The site on the PTS cellobiose IIA component from Bacillaceae posed a problem of mixed chemistry. Its largely helical surface placed aromatic and aliphatic side chains beside glycines, small polar residues and charged groups, so a binder had to cover nonpolar surface without stranding polar atoms away from water.

The target sequence was: MSLSEETEAVSFGLILHSGNARSYGMEAIAFAKSGEWEKASECVEKGKEELLLAQKTHTDMIQKEAGGDKTEISLLLMHSEDHFMMGQLTIDLANEVIDIYKKLEGEVKK

The starting design, a 94-residue minibinder, was: NLSPPLKEFMRIAVQILKQLAKGYFKYQLQPVAEYGIVRIGEESEEIGELYKEAVDIALEINEVDDDDEEKEELKAEFEEVHEELEAEVEAFLQ

This is the structural model for those sequences.
Amino acid sequence: MSLSEETEAVSFGLILHSGNARSYGMEAIAFAKSGEWEKASECVEKGKEELLLAQKTHTDMIQKEAGGDKTEISLLLMHSEDHFMMGQLTIDLANEVIDIYKKLEGEVKK
Amino acid sequence: NLSPPLKEFMRIAVQILKQLAKGYFKYQLQPVAEYGIVRIGEESEEIGELYKEAVDIALEINEVDDDDEEKEELKAEFEEVHEELEAEVEAFLQ
């Protein structure tokens, strides 16, 4: 059975916005590594914006299922959930890595 | 006439290739790109072939060392193919 076009679009949309968040998270870490804290913070905020777009789609799917409108389950959709969780994790860890670099710079400059 | 969800899928699939070219989480994005090659090819063999070309260049970028001159040449090649792909997809979706 072929996957519905709606599920394809939803799955790829989750992957796109989650991937954008991951990219922003990785760029934030790169800016922190070079001590560019304001640019790192801006990247984290852009990553959070992308995660909000992915989360809206994800929440709509869960709400439809709770209302009795069953969601088509597929490997592609499950894979998109992996991307969503990795995007969230990347942004969360980017914040922690930024704090680590800030602390390290303070120690070196002493 | 392609359905709105299929049109959205094709546009998003083209945008995902930029992330593949960056190389973050390559193992998770390569299957997504392979899915796109098959599905887009079902709608248009010509666009599917161009899409696959963009995928191949994106993957090749990530096999080359960061300080290798070839990497910048591949990135430029990717941008050219990706721009052509965007234009062809938009024309197809008209």
């Amino acid at each position: 059975m072929s996957l519905s076009e709606e599920t394809e679009a939803v799955s790829f949309g989750l992957i796109l916005h989650s991937g954008n968040a991951r990219s922003y998270g990785m760029e934030a870490i790169a800016f922190a590594k070079s001590g560019e804290w304001e640019k790192a913070s801006e990247c984290v905020e852009k990553g959070k914006e992308e995660l909000l777009l992915a989360q809206k789609t994800h929440t709509d799917m869960i709400q439809k299922e709770a209302g009795g409108d069953k969601t088509e389950i597929s490997l592609l959709l499950m894979h998109s959930e992996d991307h969503f969780m990795m995007g969230q994790l990347t942004i969360d860890l980017a914040n922690e890595v930024i704090d680590i670099y800030k602390k390290l710079e303070g120690e070196v400059k002493k | 006439n392609l359905s709105p969800p299929l049109k959205e899928f094709m546009r998003i699939a083209v945008q995902i290739l930029k992330q593949l070219a960056k190389g973050y989480f390559k193992y998770q994005l390569q299957p997504v790109a392979e899915y796109g090659i098959v599905r887009i090819g079902e709608e248009s063999e010509e666009i599917g072939e161009l899409y696959k070309e963009a995928v191949d260049i994106a993957l090749e970028i990530n096999e080359v060392d960061d300080d290798d001159e070839e990497k910048e040449e591949l990135k430029a090649e990717f941008e050219e193919v990706h721009e052509e792909l965007e234009a062809e997809v938009e024309a197809f979706l008209q």

Structures and binding effects alike were computed with a model rather than measured. Each mutant was built on and compared with the template, meaning the best design up to that point.

At the start, binder helix 1 laid F9, I12, A13 and I16 around target F12, while binder Q19 hydrogen-bonded to target N20. The following loop presented Y24 and F25 to target R22, S23, M26 and M86. Helix 2 ran back from target H79 and H83 to target E8.

The Q28H mutation left predicted binding about the same, and the template was retained. In helix 2, Q28 had hydrogen-bonded through its backbone to target H79 and H83. Histidine kept the backbone bond and the packing at H79 but lost the bond to H83, which suggested that neither that bond nor the glutamine side chain was essential.

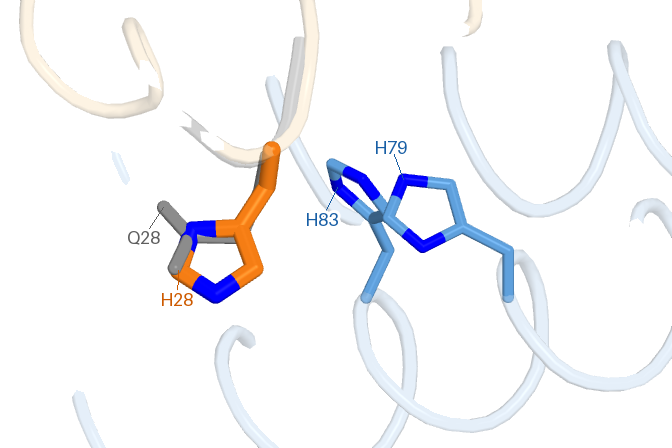
Binder Q28H beside target H79 and H83, with the old side chain in gray, the new one in orange and target residues in blue. Dashes in these pictures mark polar contacts in a single prediction; the discussion ignores those that don't recur across predictions.

With F9D, predicted binding was far weaker, and the mutant was discarded. F9 in helix 1 had rested against target E8, A9 and F12, whereas the aspartate mutant could not be placed reliably on the target. Exchanging a large nonpolar ring for a short carboxylate probably removed packing and brought a negative charge close to target E8.

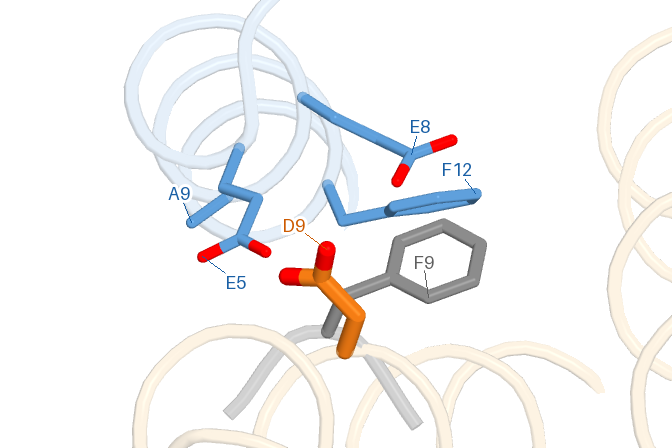
Binder F9D with target E5, E8, A9 and F12.

The double mutant A13M/V32F had weaker predicted binding and was not kept. M13 in helix 1 met target F12, as alanine had. F32 in helix 2 retained valine's contacts with target F12 and I15 and also reached L76, H79 and H83. However, binder I16 lost target I15, Q28 lost its backbone bond to target H79, and L29 lost target H83. The added bulk may have pushed these neighbors away, although the two mutations were not separated.

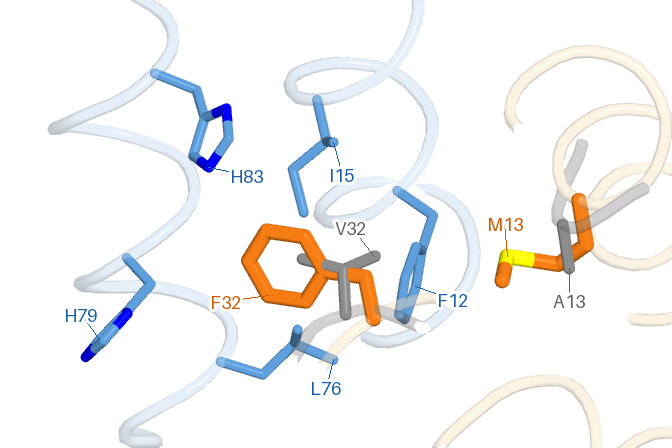
Binder V32F and A13M with target F12, I15, L76, H79 and H83.

G36S made no appreciable difference to predicted binding, so glycine stayed. This helix 2 position had only grazed target F12, and serine made fuller contact with the ring. There appeared to be room for a small side chain, though serine earned nothing by occupying it.

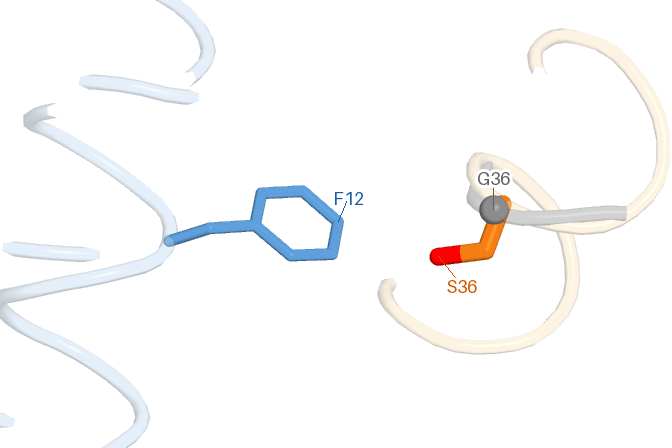
Binder G36S next to target F12.

The binder mutation E8W weakened predicted binding and was dropped. The glutamate in helix 1 had been at the limit of contact with target A9, and tryptophan lay against that residue. This added contact did not explain the decline.

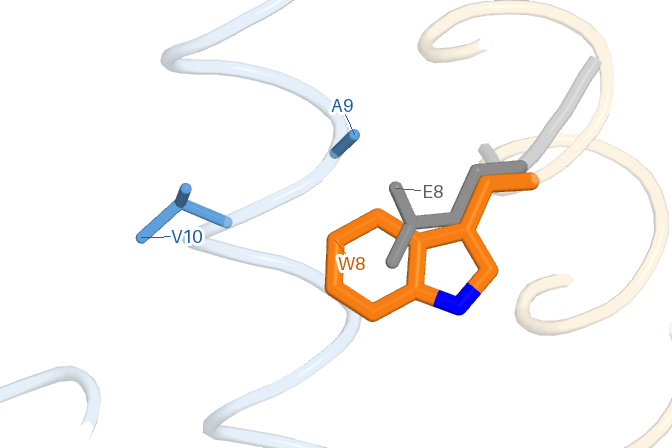
Binder E8W near target A9 and V10.

For Y24E/F25W/V32A, predicted binding was essentially unchanged, and the template stood. In the loop, E24 gave up tyrosine's contacts with target S23 and M26 and only brushed R22, while W25 kept target R22 but not M86. A32 held target F12 but lost I15. Elsewhere, binder Q19 gained packing against target L16, and R39 formed a salt bridge with target E5, so gains may have offset losses.

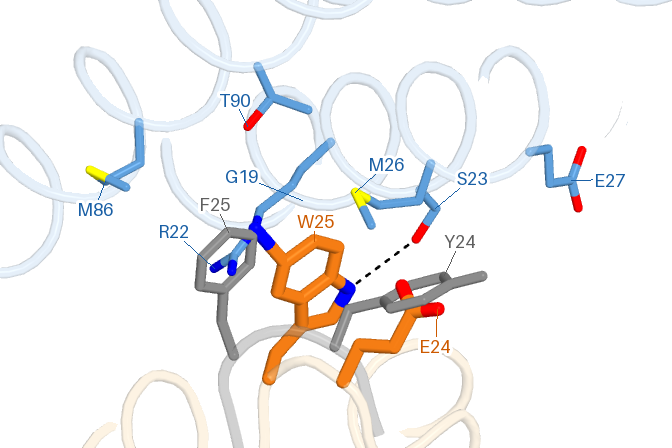
Binder F25W and Y24E with target G19, R22, S23, M26, E27, M86 and T90.

Q19N/Q30L gave stronger predicted binding and became the template. Q19 in helix 1 had hydrogen-bonded to target N20 and the backbone of L16. The shorter asparagine bonded to target N20 and S23 instead, while remaining against G19. Position 30 in helix 2 had no persistent contact with the target in either form. A closer match to the small polar residues was the likelier explanation, but an indirect contribution from leucine could not be excluded.

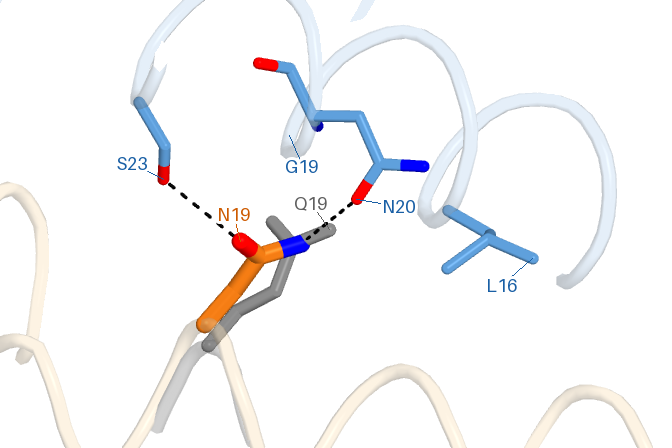
Binder Q19N among target L16, G19, N20 and S23.

Introducing I12Q/G36A/Y51F strengthened predicted binding, and all three mutations were carried forward. Q12 in helix 1 preserved isoleucine's contacts with target F12, G13 and L16 and added a hydrogen bond to the backbone of G13. Glycine leaves its backbone accessible, which plausibly suited an amide on a flexible stem. A36 closed up against target F12, and position 51 in helix 3 remained off the interface. The gain could not be assigned to any one mutation.

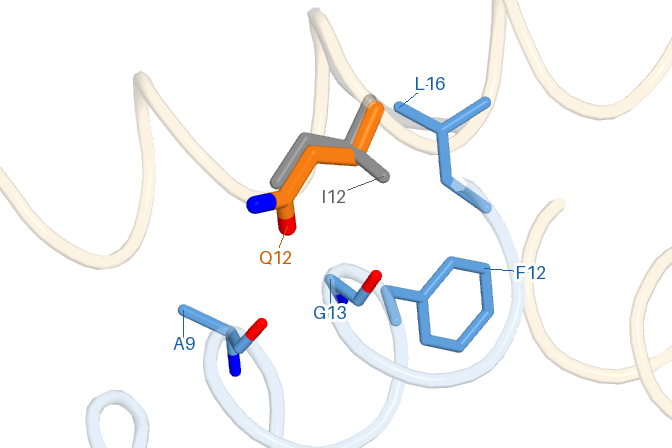
Binder I12Q with target A9, F12, G13 and L16.

Predicted binding was weaker for Q12Y/A36F, which was set aside. Y12 covered the same target residues as glutamine and added A9, but lost the hydrogen bond to the G13 backbone. F36, like alanine, contacted only target F12. The missing bond or crowding by the new rings may have outweighed the gains, which included a salt bridge from binder R39 to target E5.

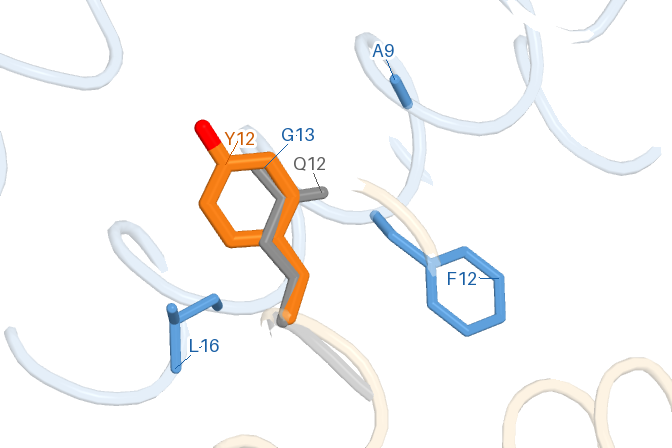
Binder Q12Y with target A9, F12, G13 and L16.

The F9W/Q28N mutant was predicted to bind more weakly and did not replace the template. W9 kept phenylalanine's contacts and hydrogen-bonded to target E8. N28 kept the backbone bonds to target H79 and H83 and added a bond to R22. Binder Q12, however, lost its packing against target G13. The larger indole may have shifted helix 1, although Q28N could also have contributed.

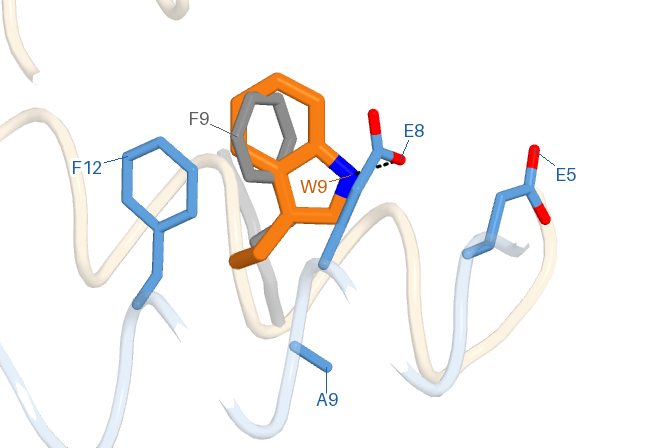
Binder F9W with target E5, E8, A9 and F12.

S3K/F9M/F25N roughly matched the template in predicted binding and was not adopted. Near the N terminus, K3 lost serine's hydrogen bond to target E5. M9 reproduced the ring's contacts with target E8, A9 and F12, suggesting that a flexible nonpolar chain could serve here. N25 lost target G19 but stayed against R22 and hydrogen-bonded to it. Binder Y24 also gained a backbone bond to target R22, and R39 paired with target E5.

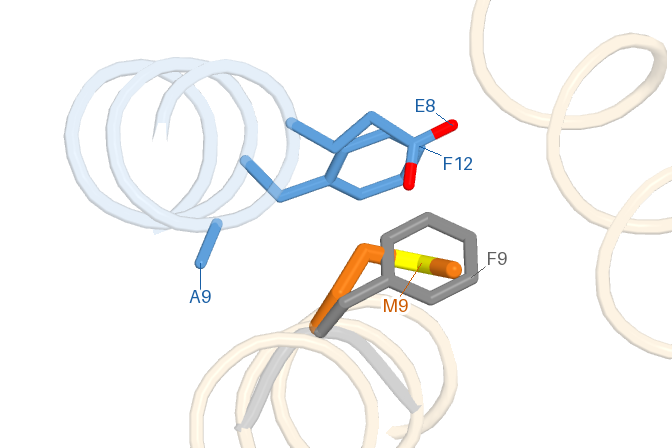
Binder F9M with target E8, A9 and F12.

K22R/Y24F had little effect on predicted binding, and the template was unchanged. Arginine at position 22 in helix 1 maintained lysine's salt bridge with target E27 and added contact with S23. F24 lay on target S23 and M26 as tyrosine had. Both mutations conserved the chemistry, and the tyrosine hydroxyl appeared dispensable.

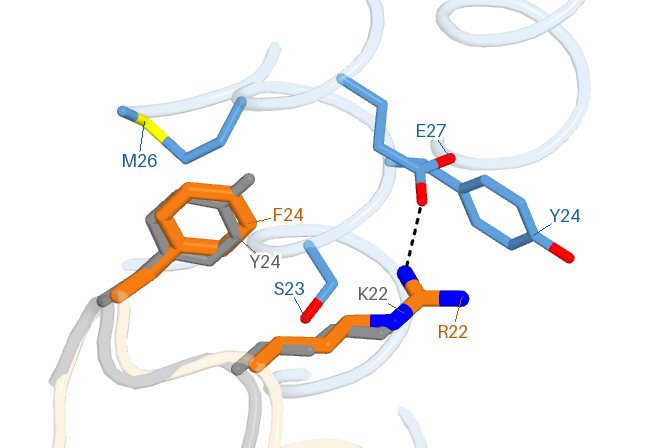
Binder Y24F and K22R with the target's S23, Y24, M26 and E27.

When Q15V, V32L and R39T were combined, predicted binding was much weaker, and the mutant was rejected. In the template, Q15 in helix 1 touched target L16, V32 met target F12 and I15, and R39 in helix 2 formed a salt bridge with target E8. The mutant yielded no dependable bound arrangement. Threonine could not supply that salt bridge, but altered packing at positions 15 and 32 was also a plausible cause.

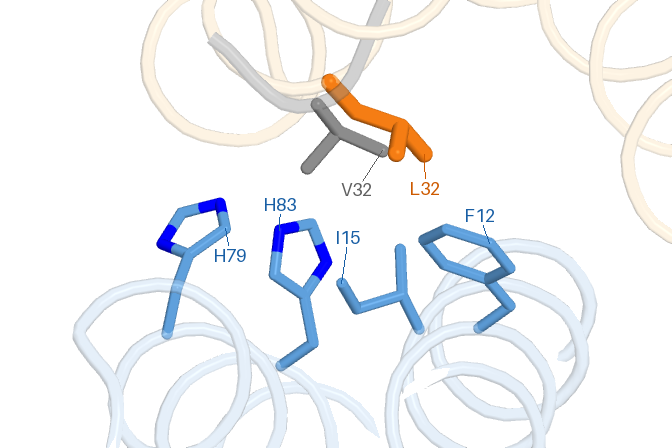
Binder V32L with target F12, I15, H79 and H83.

N19M/Q28E led to weaker predicted binding and was not retained. Methionine lay against target L16 and G19 but forfeited asparagine's hydrogen bonds to N20 and S23. E28 kept its backbone bonds and gained a salt bridge with target R22. The result was consistent with a preference for an amide at position 19, although a cost from the glutamate remained possible.

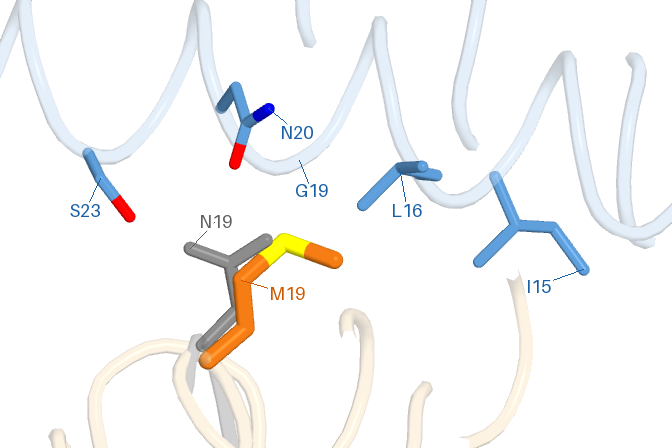
Binder N19M with target I15, L16, G19, N20 and S23.

In Q12W/Q15I/V32T, predicted binding weakened sharply, so the template was kept. W12 extended to target A9 but lost the bond to the G13 backbone, and I15 still contacted target L16. T32 retained target F12 and I15 and hydrogen-bonded to H79, while binder N19 lost contact with target G19. Bulk at position 12 or a hydroxyl beside nonpolar residues may have been costly, but the contacts did not fully explain so large a decline.

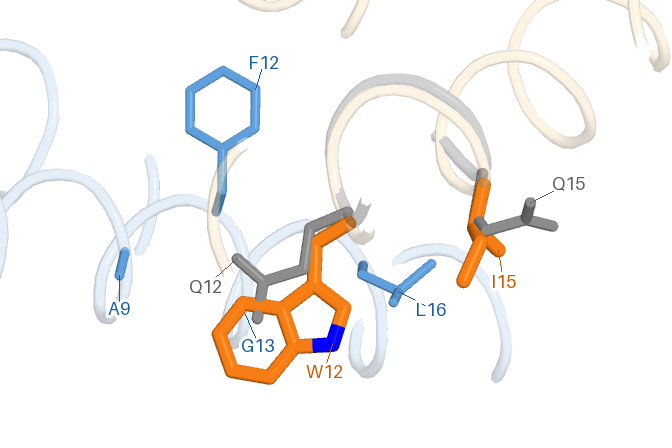
Binder Q12W and Q15I with target A9, F12, G13 and L16.

E80A was about neutral for predicted binding and was not carried forward. Neither glutamate nor alanine at this helix 4 position engaged the target consistently, which probably accounted for the lack of effect.

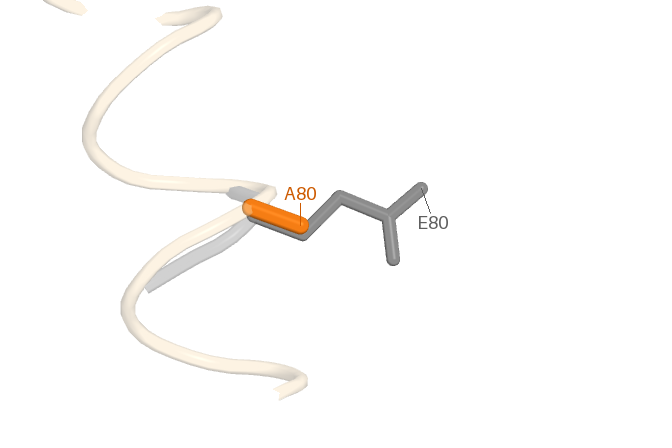
Binder E80A, with no target residue near enough to be drawn.

With Y35F, predicted binding was stronger, and this mutant became the template. Y35 in helix 2 had contacted target E8, F12 and L76 and hydrogen-bonded to E8. Phenylalanine gave up the bond, kept the packing and reached target L3. Binder Y24 also gained contact with target E27, F25 met target H83, and R39 formed a salt bridge with target E5. Removing the hydroxyl may have let the ring settle among nonpolar neighbors and the whole binder adjust.

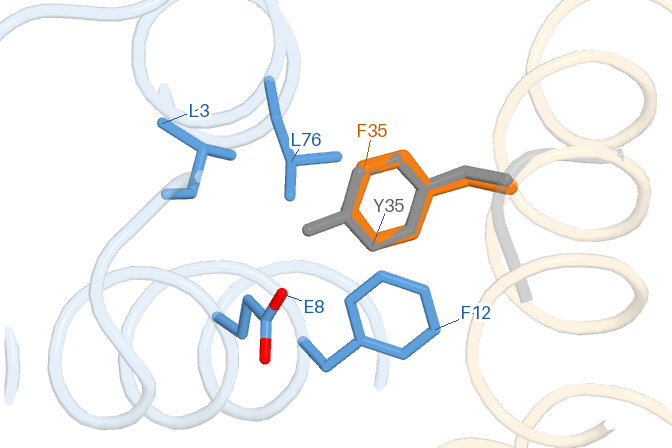
Binder Y35F with target L3, E8, F12 and L76.

The loop mutant Y24E/F25I showed far weaker predicted binding and was discarded. E24 traded contacts with target S23, M26 and E27 for a salt bridge with R22, and I25 kept target R22 but lost G19 and H83. Binder N19 lost its bond to target S23, while K22 bonded to that serine in place of its salt bridge with target E27. Because Y24E had been tolerated alongside F25W and V32A in an earlier template, removing both aromatic rings at once may have been the problem.

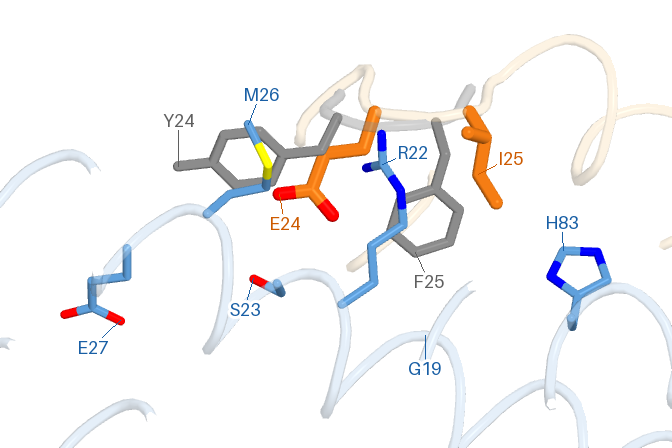
Binder Y24E and F25I with target G19, R22, S23, M26, E27 and H83.

The best design overall carried I12Q, Q19N, Q30L, Y35F, G36A and Y51F. Its predicted binding was far stronger than that of the start, and its interface was modelled with confidence.

The final sequence was: NLSPPLKEFMRQAVQILKNLAKGYFKYQLLPVAEFAIVRIGEESEEIGELFKEAVDIALEINEVDDDDEEKEELKAEFEEVHEELEAEVEAFLQ

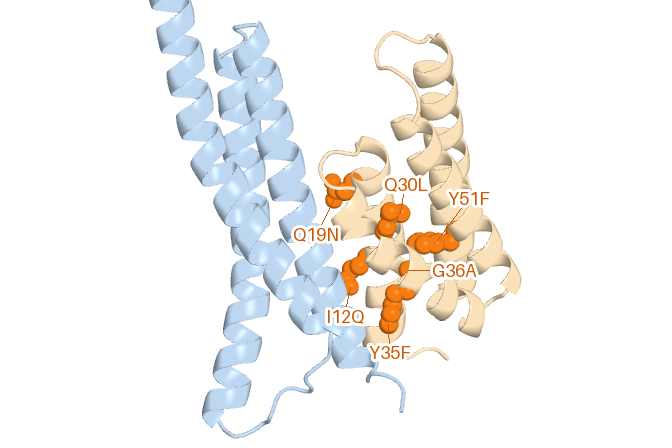
The whole final complex, with the target in pale blue, the binder in pale orange and side chains that differ from the start as orange spheres.

Taken together, the predictions favored a close, largely nonpolar enclosure of target F12 by binder positions 9, 13, 16, 32, 35 and 36. This meant phenylalanine or perhaps methionine at 9, isoleucine at 16 (never varied), valine at 32, and small residues at 13 and 36. Phenylalanine at 35 was the only improvement isolated by a single mutation. Beside this patch, the favored designs used amides, with Q12 reaching the backbone of target G13 and N19 bridging target N20 and S23. They also kept aromatic character at loop positions 24 and 25, Q15 against target L16, and positive residues at 22 and 39 facing target E27 and the E5/E8 pair, respectively.

The predictions disfavored aspartate at binder position 9 and tryptophan at 8. They also disfavored combinations that put large rings at 12, 32 or 36, removed the amide at 19, placed a β-branched residue at 15, or stripped both rings from the loop. Extra contacts alone were no reliable guide to stronger predicted binding, particularly when existing ones were lost in exchange.